Changing a minibinder against OpuCC

The starting design is a 94-residue minibinder modelled against the glycine betaine/carnitine/choline-binding protein OpuCC from Bacteroidetes bacterium HGW-Bacteroidetes-9. All structures and outcomes here are computed predictions, untested by experiment.

Target: MYDALKKAYSEKFHIKWLGRYGFNNTYTLALPEKTAVDNNINTFSELASVSSQYVFGAEYDFFERDDGYNGLAKTYGFNFKDTKEMDIGLKYVAIASKKVDVINAFSTDGLLLKEKLKVLKDDRNYFPAYEAATLIREEALKKYPELDKLLGQLTGKISDEKMIKMNYAVEIEKKDPALVAKEFLREEGMI

Starting binder: MTVNLIVAVRLPDGRVRLTALDVDPAAPEAILRRLLAALFPPDPDAPDPSYRVGKPRGAGPFPLTEEVLDRLDEARRRARADGRSSVSLELDDD

Computed backbone of the complex, before any changes:
């Protein structure tokens, strides 16, 4: 399937899909790190086994989607004490003020770092992976073959942890994305 | 003299942003910096191409269709006419 997708992009659109950067920015569940450590919760399955003790918060759309809350809860057997629907911008406020105990989040959100939240492992792979990569037109690679080596330097270089730190710098510290990008490249020895 | 690169990024709200970059192949450091900068949301004070409330189905292969590529190419032509070397589209996968 992966190779078939890359082949289709090349044959149909003459676009090469380069190596993936290394982070996976997908849906996950998060809760305060202290709660996770104190109760030995590392996975969605482990959370589900004790979910009746916790209040879950998520945006309105997550509760209405077929691939959202209902499917997740059916897959893992979640039985939360209560669920609270809210505007997507309020999820981190709600967990920080203890109005909810668990939220859905994206696995590389910078606010995970600010609010000291632990990201749980989706141990049954309910949520699909989404990994980022560069696409380049094949004509360009023929004309400038050294771009393949240059762009290949990014393959596998951006872990989830590194992406969280960069998102924190941009979203919370309000740093210029161009400056954050330059600092990352310098730290990795790419410039 | 320029090369087109496309970066696909899932946004915090689950939508997908495509960023087309027209780069100078003789400027390798600038290429890398611009690719990484495209991982972040655009300047909130700059005109943005269009923010759509979407219902994404989680991560999966981002579907590049002829329609999406045509829209991106048209946006690139408009950006070039304005003296810009990048443009972003935000897409729902519905």
């Amino acid at each position: 399937m992966y190779d078939a997708l890359k082949k289709a992009y090349s044959e149909k659109f003459h676009i090469k899909w380069l190596g993936r950067y290394g982070f996976n920015n997908t849906y996950t569940l998060a809760l305060p790190e202290k709660t996770a450590v104190d109760n030995n919760i590392n996975t969605f399955s482990e959370l589900a086994s004790v979910s009746s003790q916790y209040v879950f918060g998520a945006e309105y759309d997550f509760f209405e989607r077929d691939d959202g809350y209902n499917g997740l809860a059916k897959t893992y057997g979640f039985n939360f004490k209560d669920t609270k629907e809210m505007d997507i911008g309020l999820k981190y406020v709600a967990i920080a003020s203890k109005k909810v105990d668990v939220i859905n989040a994206f696995s590389t959100d910078g606010l995970l770092l600010k609010e000291k939240l632990k990201v749980l492992k989706d141990d049954r792979n309910y949520f699909p992976a989404y990994e980022a990569a560069t696409l380049i037109r094949e004509e360009a690679l023929k004309k400038y073959p050294e771009l393949d080596k240059l762009l290949g330097q990014l393959t596998g270089k951006i872990s989830d942890e590194k992406m969280i730190k960069m998102n924190y710098a941009v979203e919370i510290e309000k740093k210029d994305p161009a400056l954050v990008a330059k600092e990352f490249l310098r730290e990795e020895g790419m410039i | 003299m320029t090369v087109n690169l496309i970066v696909a990024v899932r946004l915090p709200d689950g939508r997908v942003r495509l960023t087309a970059l027209d780069v100078d192949p003789a400027a390798p450091e600038a290429i890398l910096r611009r690719l990484l900068a495209a991982l972040f949301p655009p300047d909130p004070d700059a005109p943005d191409p269009s923010y759509r409330v979407g219902k994404p189905r989680g991560a999966g292969p981002f579907p590049l269709t002829e329609e999406v590529l045509d829209r991106l190419d048209e946006a690139r032509r408009r950006a070039r006419a304005d003296g810009r070397s990048s443009v972003s589209l935000e897409l729902d996968d519905d």

The binder's first strand runs along a target strand, with a backbone hydrogen bond from binder I6 to target L135. Its first helix and the following loop lay L32, L35, L36, L39 and F40 against a largely hydrophobic surface, while its second helix lies near target F13, I15 and R137. Each mutant is compared with the working design, the best so far, and all changes are in the binder.

A8, in the first strand, only grazes target A132 and A133. Does A8P make binding stronger or weaker?

Prediction: stronger. P8 also brushes target L135, and binder I6 now packs against that leucine. Proline restricts the backbone and may hold the strand in a shape that suits the target. A8P joins the working design.

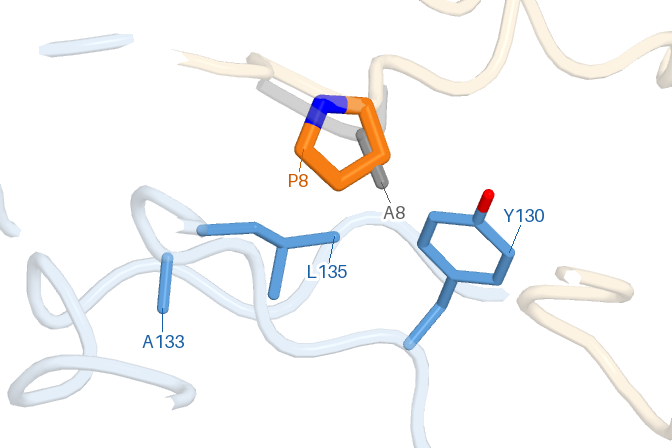
A8P beside target Y130, A133 and L135, with the old side chain gray, the new one orange and target residues blue. Each close-up shows one of several predicted models, with close polar atoms joined by dashes; the discussion ignores those that don't recur across predictions.

Binder V9, A26 and S88 have no steady contact with the target. Is binding enhanced by V9Q/A26D/S88T?

Prediction: no, essentially unaltered. Q9 and T88 make no lasting contact either. D26 sits near the like charge of target E146, at no evident net cost. The changes are not kept.

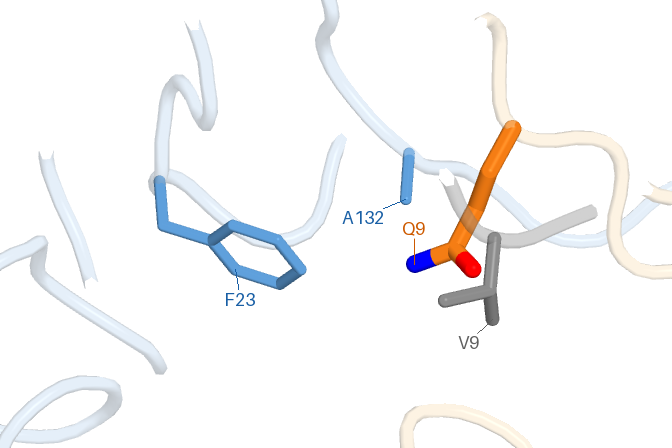
V9Q with target F23 and A132.

R57 lies in a loop, without a stable target partner. Does binding drop with R57A?

Prediction: no, it holds steady. A57 skims target Y130 and A132, while contacts elsewhere come and go. The arginine seems dispensable, but the working design stays as it is.

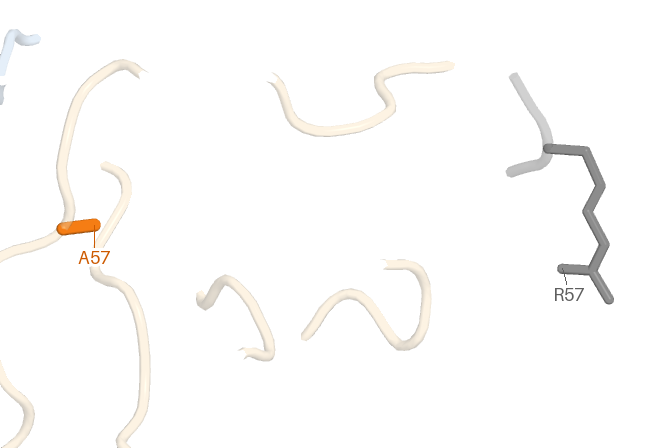
R57A, with the old binder laid onto the new pose and no target residue close enough to draw.

Binder D13 grazes target I88 and F106, L64 packs on target Y9 and forms a backbone hydrogen bond with it, and E66 brushes target F13. Is D13L/L64F/E66K likely to strengthen binding?

Prediction: no, probably neutral. L13 packs on target I88 and F64 adds target L135, but binder I6 loses its packing on that leucine. Gains and losses may cancel, and the mutant is set aside.

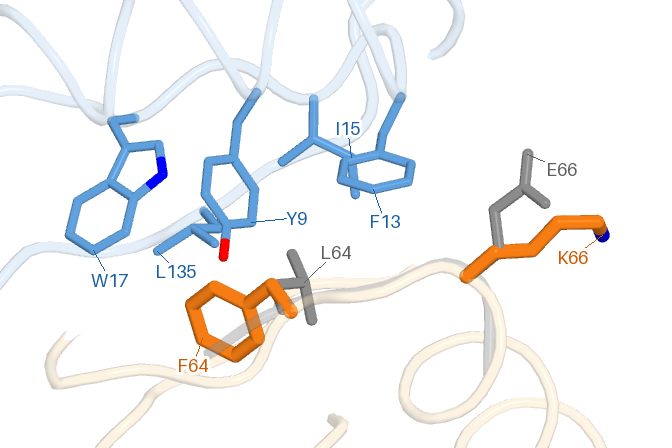
L64F and E66K among target Y9, F13, I15, W17 and L135.

K55 is a loop residue with no regular target contact. Is K55A a neutral change for binding?

Prediction: yes, neutral. Alanine finds no partner either, so the lysine's charge probably matters little to this interface. K55 stays.

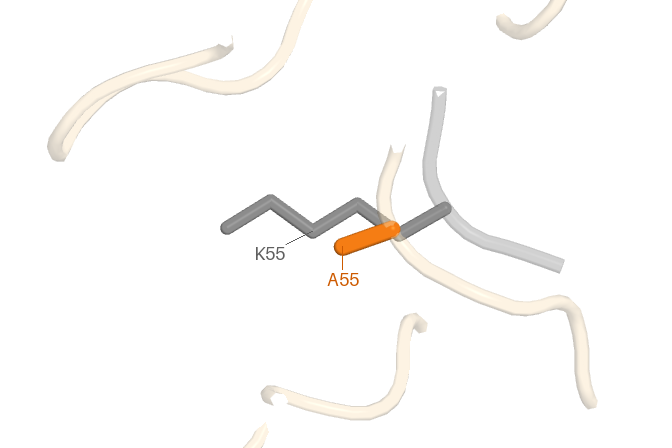
K55A, with no target residue near enough to be shown.

Binder P25 rests on target Y144, L39 packs on target Y21 and M163, and E66 lightly touches target F13. What happens to binding with P25V/L39V/E66V?

Prediction: it probably stays level. The valines keep those contacts, and V39 adds target F23. These sites appear to accept a small hydrophobic side chain, though none of the changes is adopted.

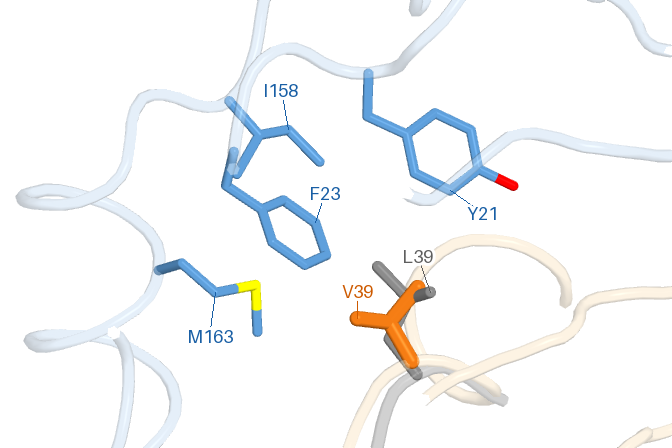
L39V with target Y21, F23, I158 and M163.

Binder V3 nestles among target I136, A140, Y144 and L147, I6 pairs with and packs on target L135, and L64 meets target Y9. Is binding stronger or weaker with V3N/I6G/L64M?

Prediction: much weaker. N3 has no steady contact, G6 keeps only its backbone hydrogen bond, and M64 loses its own to target Y9. Stripping hydrophobic packing from the strand is a plausible cause, as is glycine's flexibility, but no single change can be blamed. The mutant is discarded.

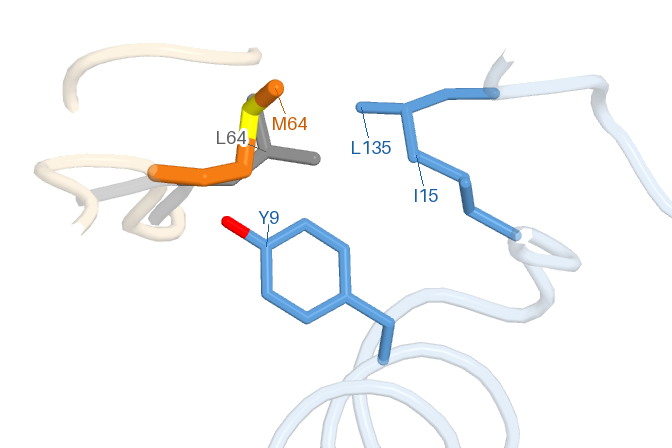
L64M near target Y9, I15 and L135.

In the working design, loop residue P61 packs on target M1 and Y130, with a backbone hydrogen bond to the latter. Does P61M enhance binding?

Prediction: no, it is essentially unaltered. Methionine keeps these contacts and reaches target P128 and A129. The added reach may be offset by a looser loop, and P61 is retained.

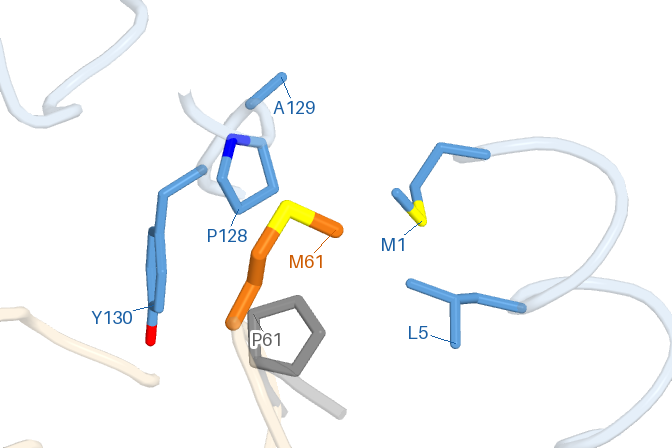
P61M with target M1, L5, P128, A129 and Y130.

Binder A46 in a loop, G54 in the third strand and S88 in the fourth all lack steady target contacts. Does binding drop with A46S/G54Q/S88T?

Prediction: no, it climbs. The new residues make no steady contacts either, so the interface does not explain the gain. Glutamine and threonine generally suit strands better than glycine and serine and might steady the fold, but no change is tested alone. All three enter the working design.

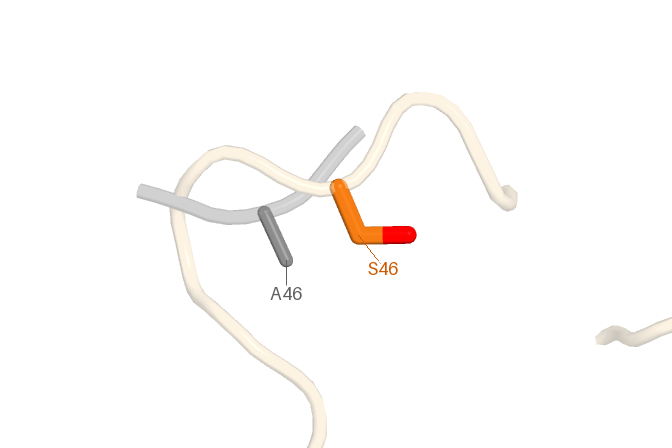
A46S, with no target residue within drawing distance.

Binder L5 packs on target T134, I136 and L151, V9 has no steady partner, and E29 rests on target I191. Is L5E/V9F/E29Q likely to strengthen binding?

Prediction: no, it probably weakens it greatly. E5 leaves the leucine's site for a salt bridge with target R137, and binder V3 and N4 lose contacts. F9 grazes target N25 and A132, while Q29 keeps target I191. A charge at a mostly hydrophobic site is the chief suspect, though this mutant cannot isolate it. Nothing is carried forward.

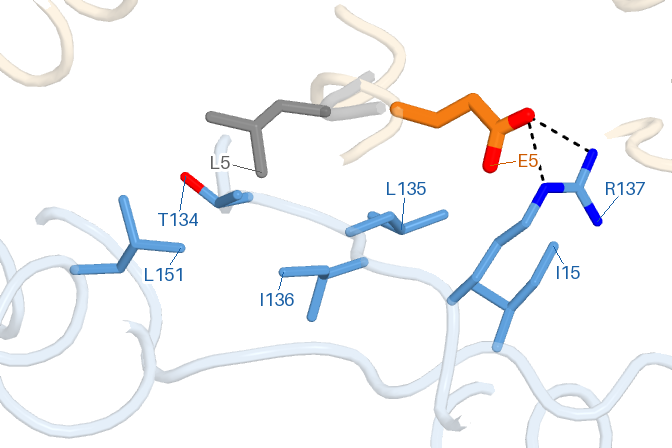
L5E with target T134, L135, I136, R137 and L151.

Binder V9 sits in the first strand without a lasting target contact. Is V9Q, on its own, neutral for binding?

Prediction: yes, neutral. Q9 packs on target F23, while the hydrogen bonds from binder N4 to target R137 and binder R10 to target N25 disappear. The exchange seems even, and valine stays.

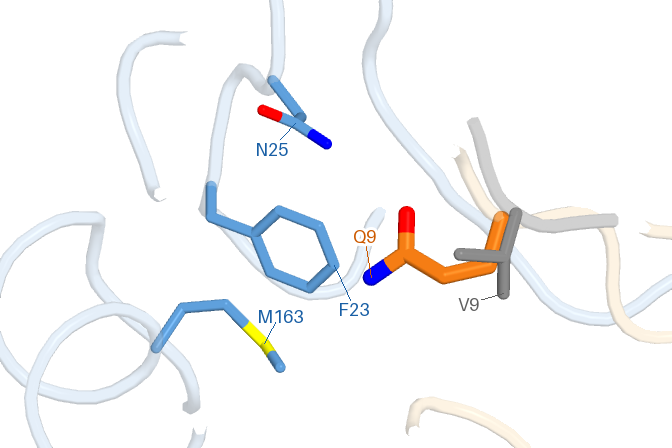
V9Q beside target F23, N25 and M163.

Binder P8 now packs on target L135, while P42 and R52 have no steady contacts. What happens to binding with P8A/P42G/R52S?

Prediction: it probably deteriorates. A8 merely brushes target A132, and G42 and S52 gain no partners. The result fits the earlier benefit of proline at position 8, although the other changes could also loosen the fold. The working design keeps P8, P42 and R52.

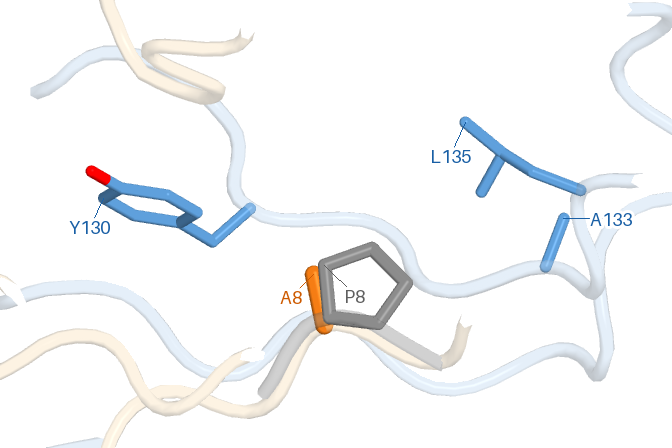
P8A with target Y130, A133 and L135.

Binder R10 packs on target F106 and Y130 and has a backbone hydrogen bond to target N25. E29 contacts target I191, and L35 lies against target T134 and L154. Stronger or weaker binding for R10Y/E29I/L35Q?

Prediction: far weaker. The mutant has no reliable modelled placement, so new contacts cannot be read. A polar glutamine may suit the helix's hydrophobic face poorly, or tyrosine may fail to stand in for arginine. The causes cannot be separated, and the mutant is rejected.

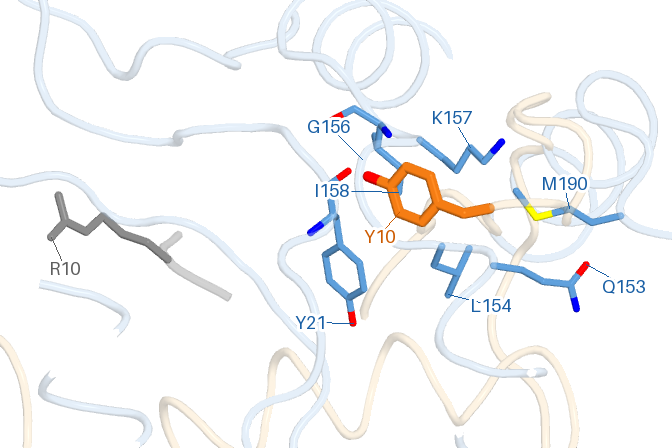
R10Y, with the mutant laid onto the earlier design's pose and target Y21, Q153, L154, I158 and M190 among the residues drawn.

Binder V3 contacts target I136, A140, Y144 and L147, L11 grazes target F106, and E29 touches target I191. Is binding enhanced by V3A/L11I/E29D?

Prediction: no, essentially unaltered. A3 retains only target Y144, while I11 and D29 keep their predecessors' contacts. Position 3 apparently need not fill its site, at least in this combination. The working design is unchanged.

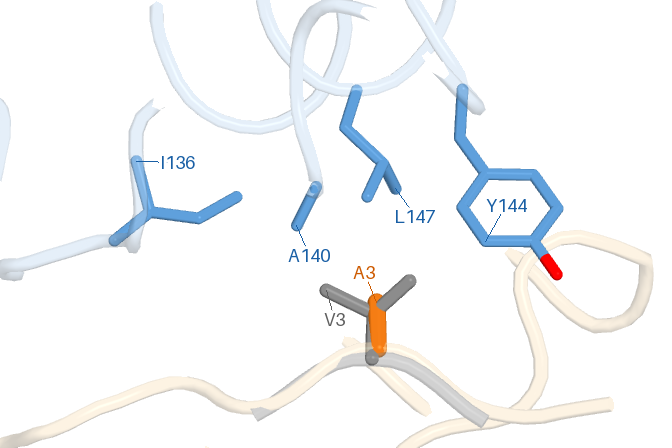
V3A among target I136, A140, Y144 and L147.

Binder L35 packs on target T134 and L154, F40 spreads over target M163, M166, N167, V170, P177 and V180, and L64 meets target Y9. Does binding drop with L35F/F40L/L64V?

Prediction: yes, it drops. F35 adds target Y21 and L151 and V64 adds target L135, but L40 loses target M163 and N167. Leucine may cover that broad patch less well than an aromatic ring, or F35 may crowd its neighbours, since binder L5 and L36 each shed a contact. These changes are left behind.

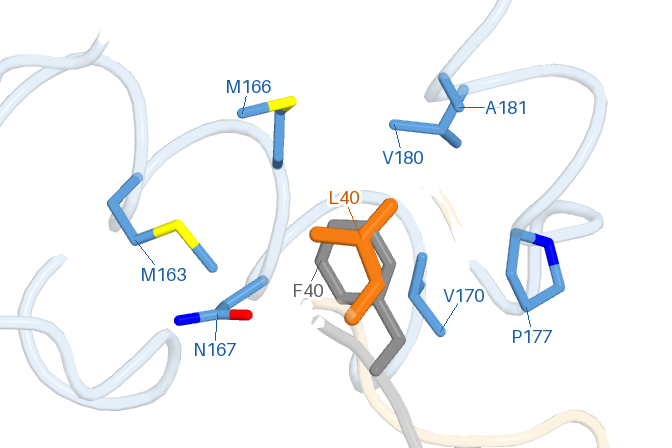
F40L against target M163, M166, N167, V170, P177, V180 and A181.

Binder V16, in the second strand, packs on target Y130. Is V16I likely to strengthen binding?

Prediction: no, probably neutral. Isoleucine meets the same ring, and its extra carbon seems to add little. V16 remains.

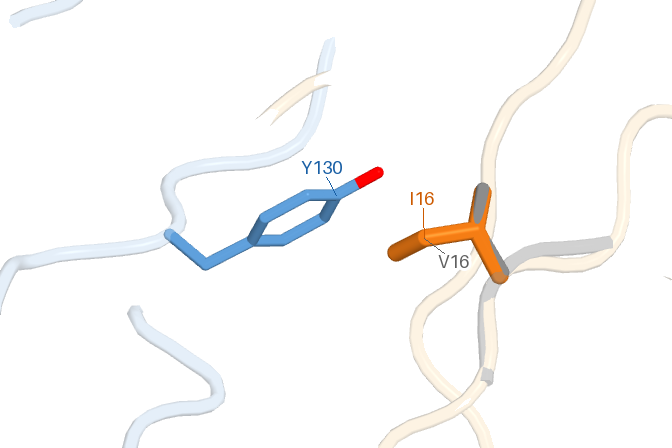
V16I next to target Y130.

Binder V3 still sits among target I136, A140, Y144 and L147. Is V3Y neutral for binding?

Prediction: no, it is detrimental. Y3 touches target A140 and Y144 but not I136 or L147. Alanine also gave up those contacts without a net penalty, so the likelier problem is a ring too bulky for the site. Valine is kept.

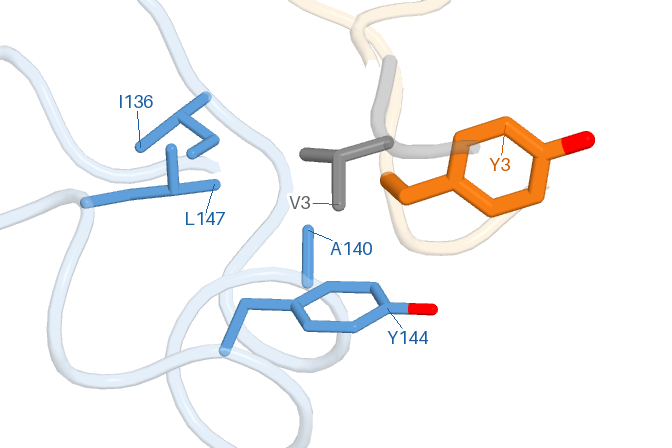
V3Y with target I136, A140, Y144 and L147.

Binder L5 lies against target T134, I136 and L151. What happens to binding with L5R?

Prediction: it probably deteriorates sharply. The binder takes a different pose, with R5 on target F106. This change stands alone and, together with the mutant carrying L5E, suggests that the leucine's site accepts neither charge. L5 stays.

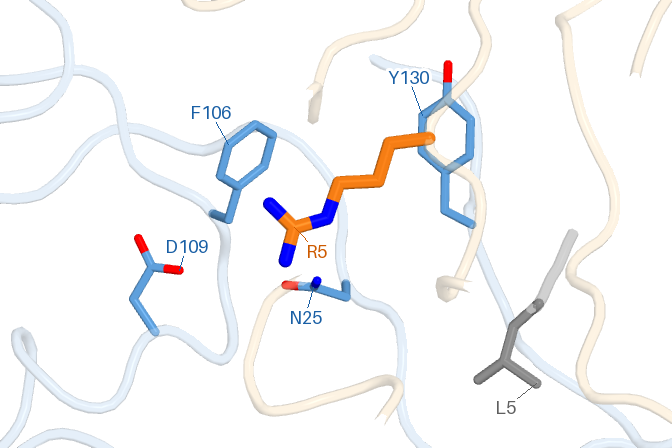
L5R near target N25, F106, D109 and Y130, with the old binder laid onto the new pose.

The best design overall carries A8P/A46S/G54Q/S88T. It is predicted to bind far better than the start, and its interface is modelled with confidence.

Final binder: MTVNLIVPVRLPDGRVRLTALDVDPAAPEAILRRLLAALFPPDPDSPDPSYRVQKPRGAGPFPLTEEVLDRLDEARRRARADGRSSVTLELDDD

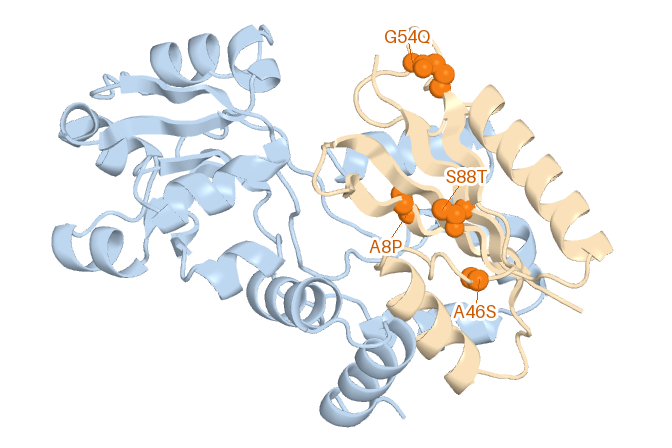
The final complex, with the target pale blue, the binder pale orange and side chains that differ from the start as orange spheres.

For this target, the predictions favor a binder strand paired with target L135, with I6 and P8 packing against it. They favor leucine at binder position 5, facing target T134, I136 and L151, and a small nonpolar residue at position 3 beside target Y144. They also favor a hydrophobic helix face, with binder L32, L35 and L36 around target L154 and L185, followed by aromatic F40 over the patch from target M163 to V180. Binder R10 against target F106 and Y130 looks worth keeping, though the evidence for it, I6, L35 and F40 comes only from combined changes, and L32 and L36 are untested.

The predictions argue against charge at position 5, bulk at position 3 and, less certainly, polar residues or glycine in place of the packing side chains. Extra contacts at binder positions 9, 13, 61 and 64 bring no predicted gain, whereas changes away from the interface can.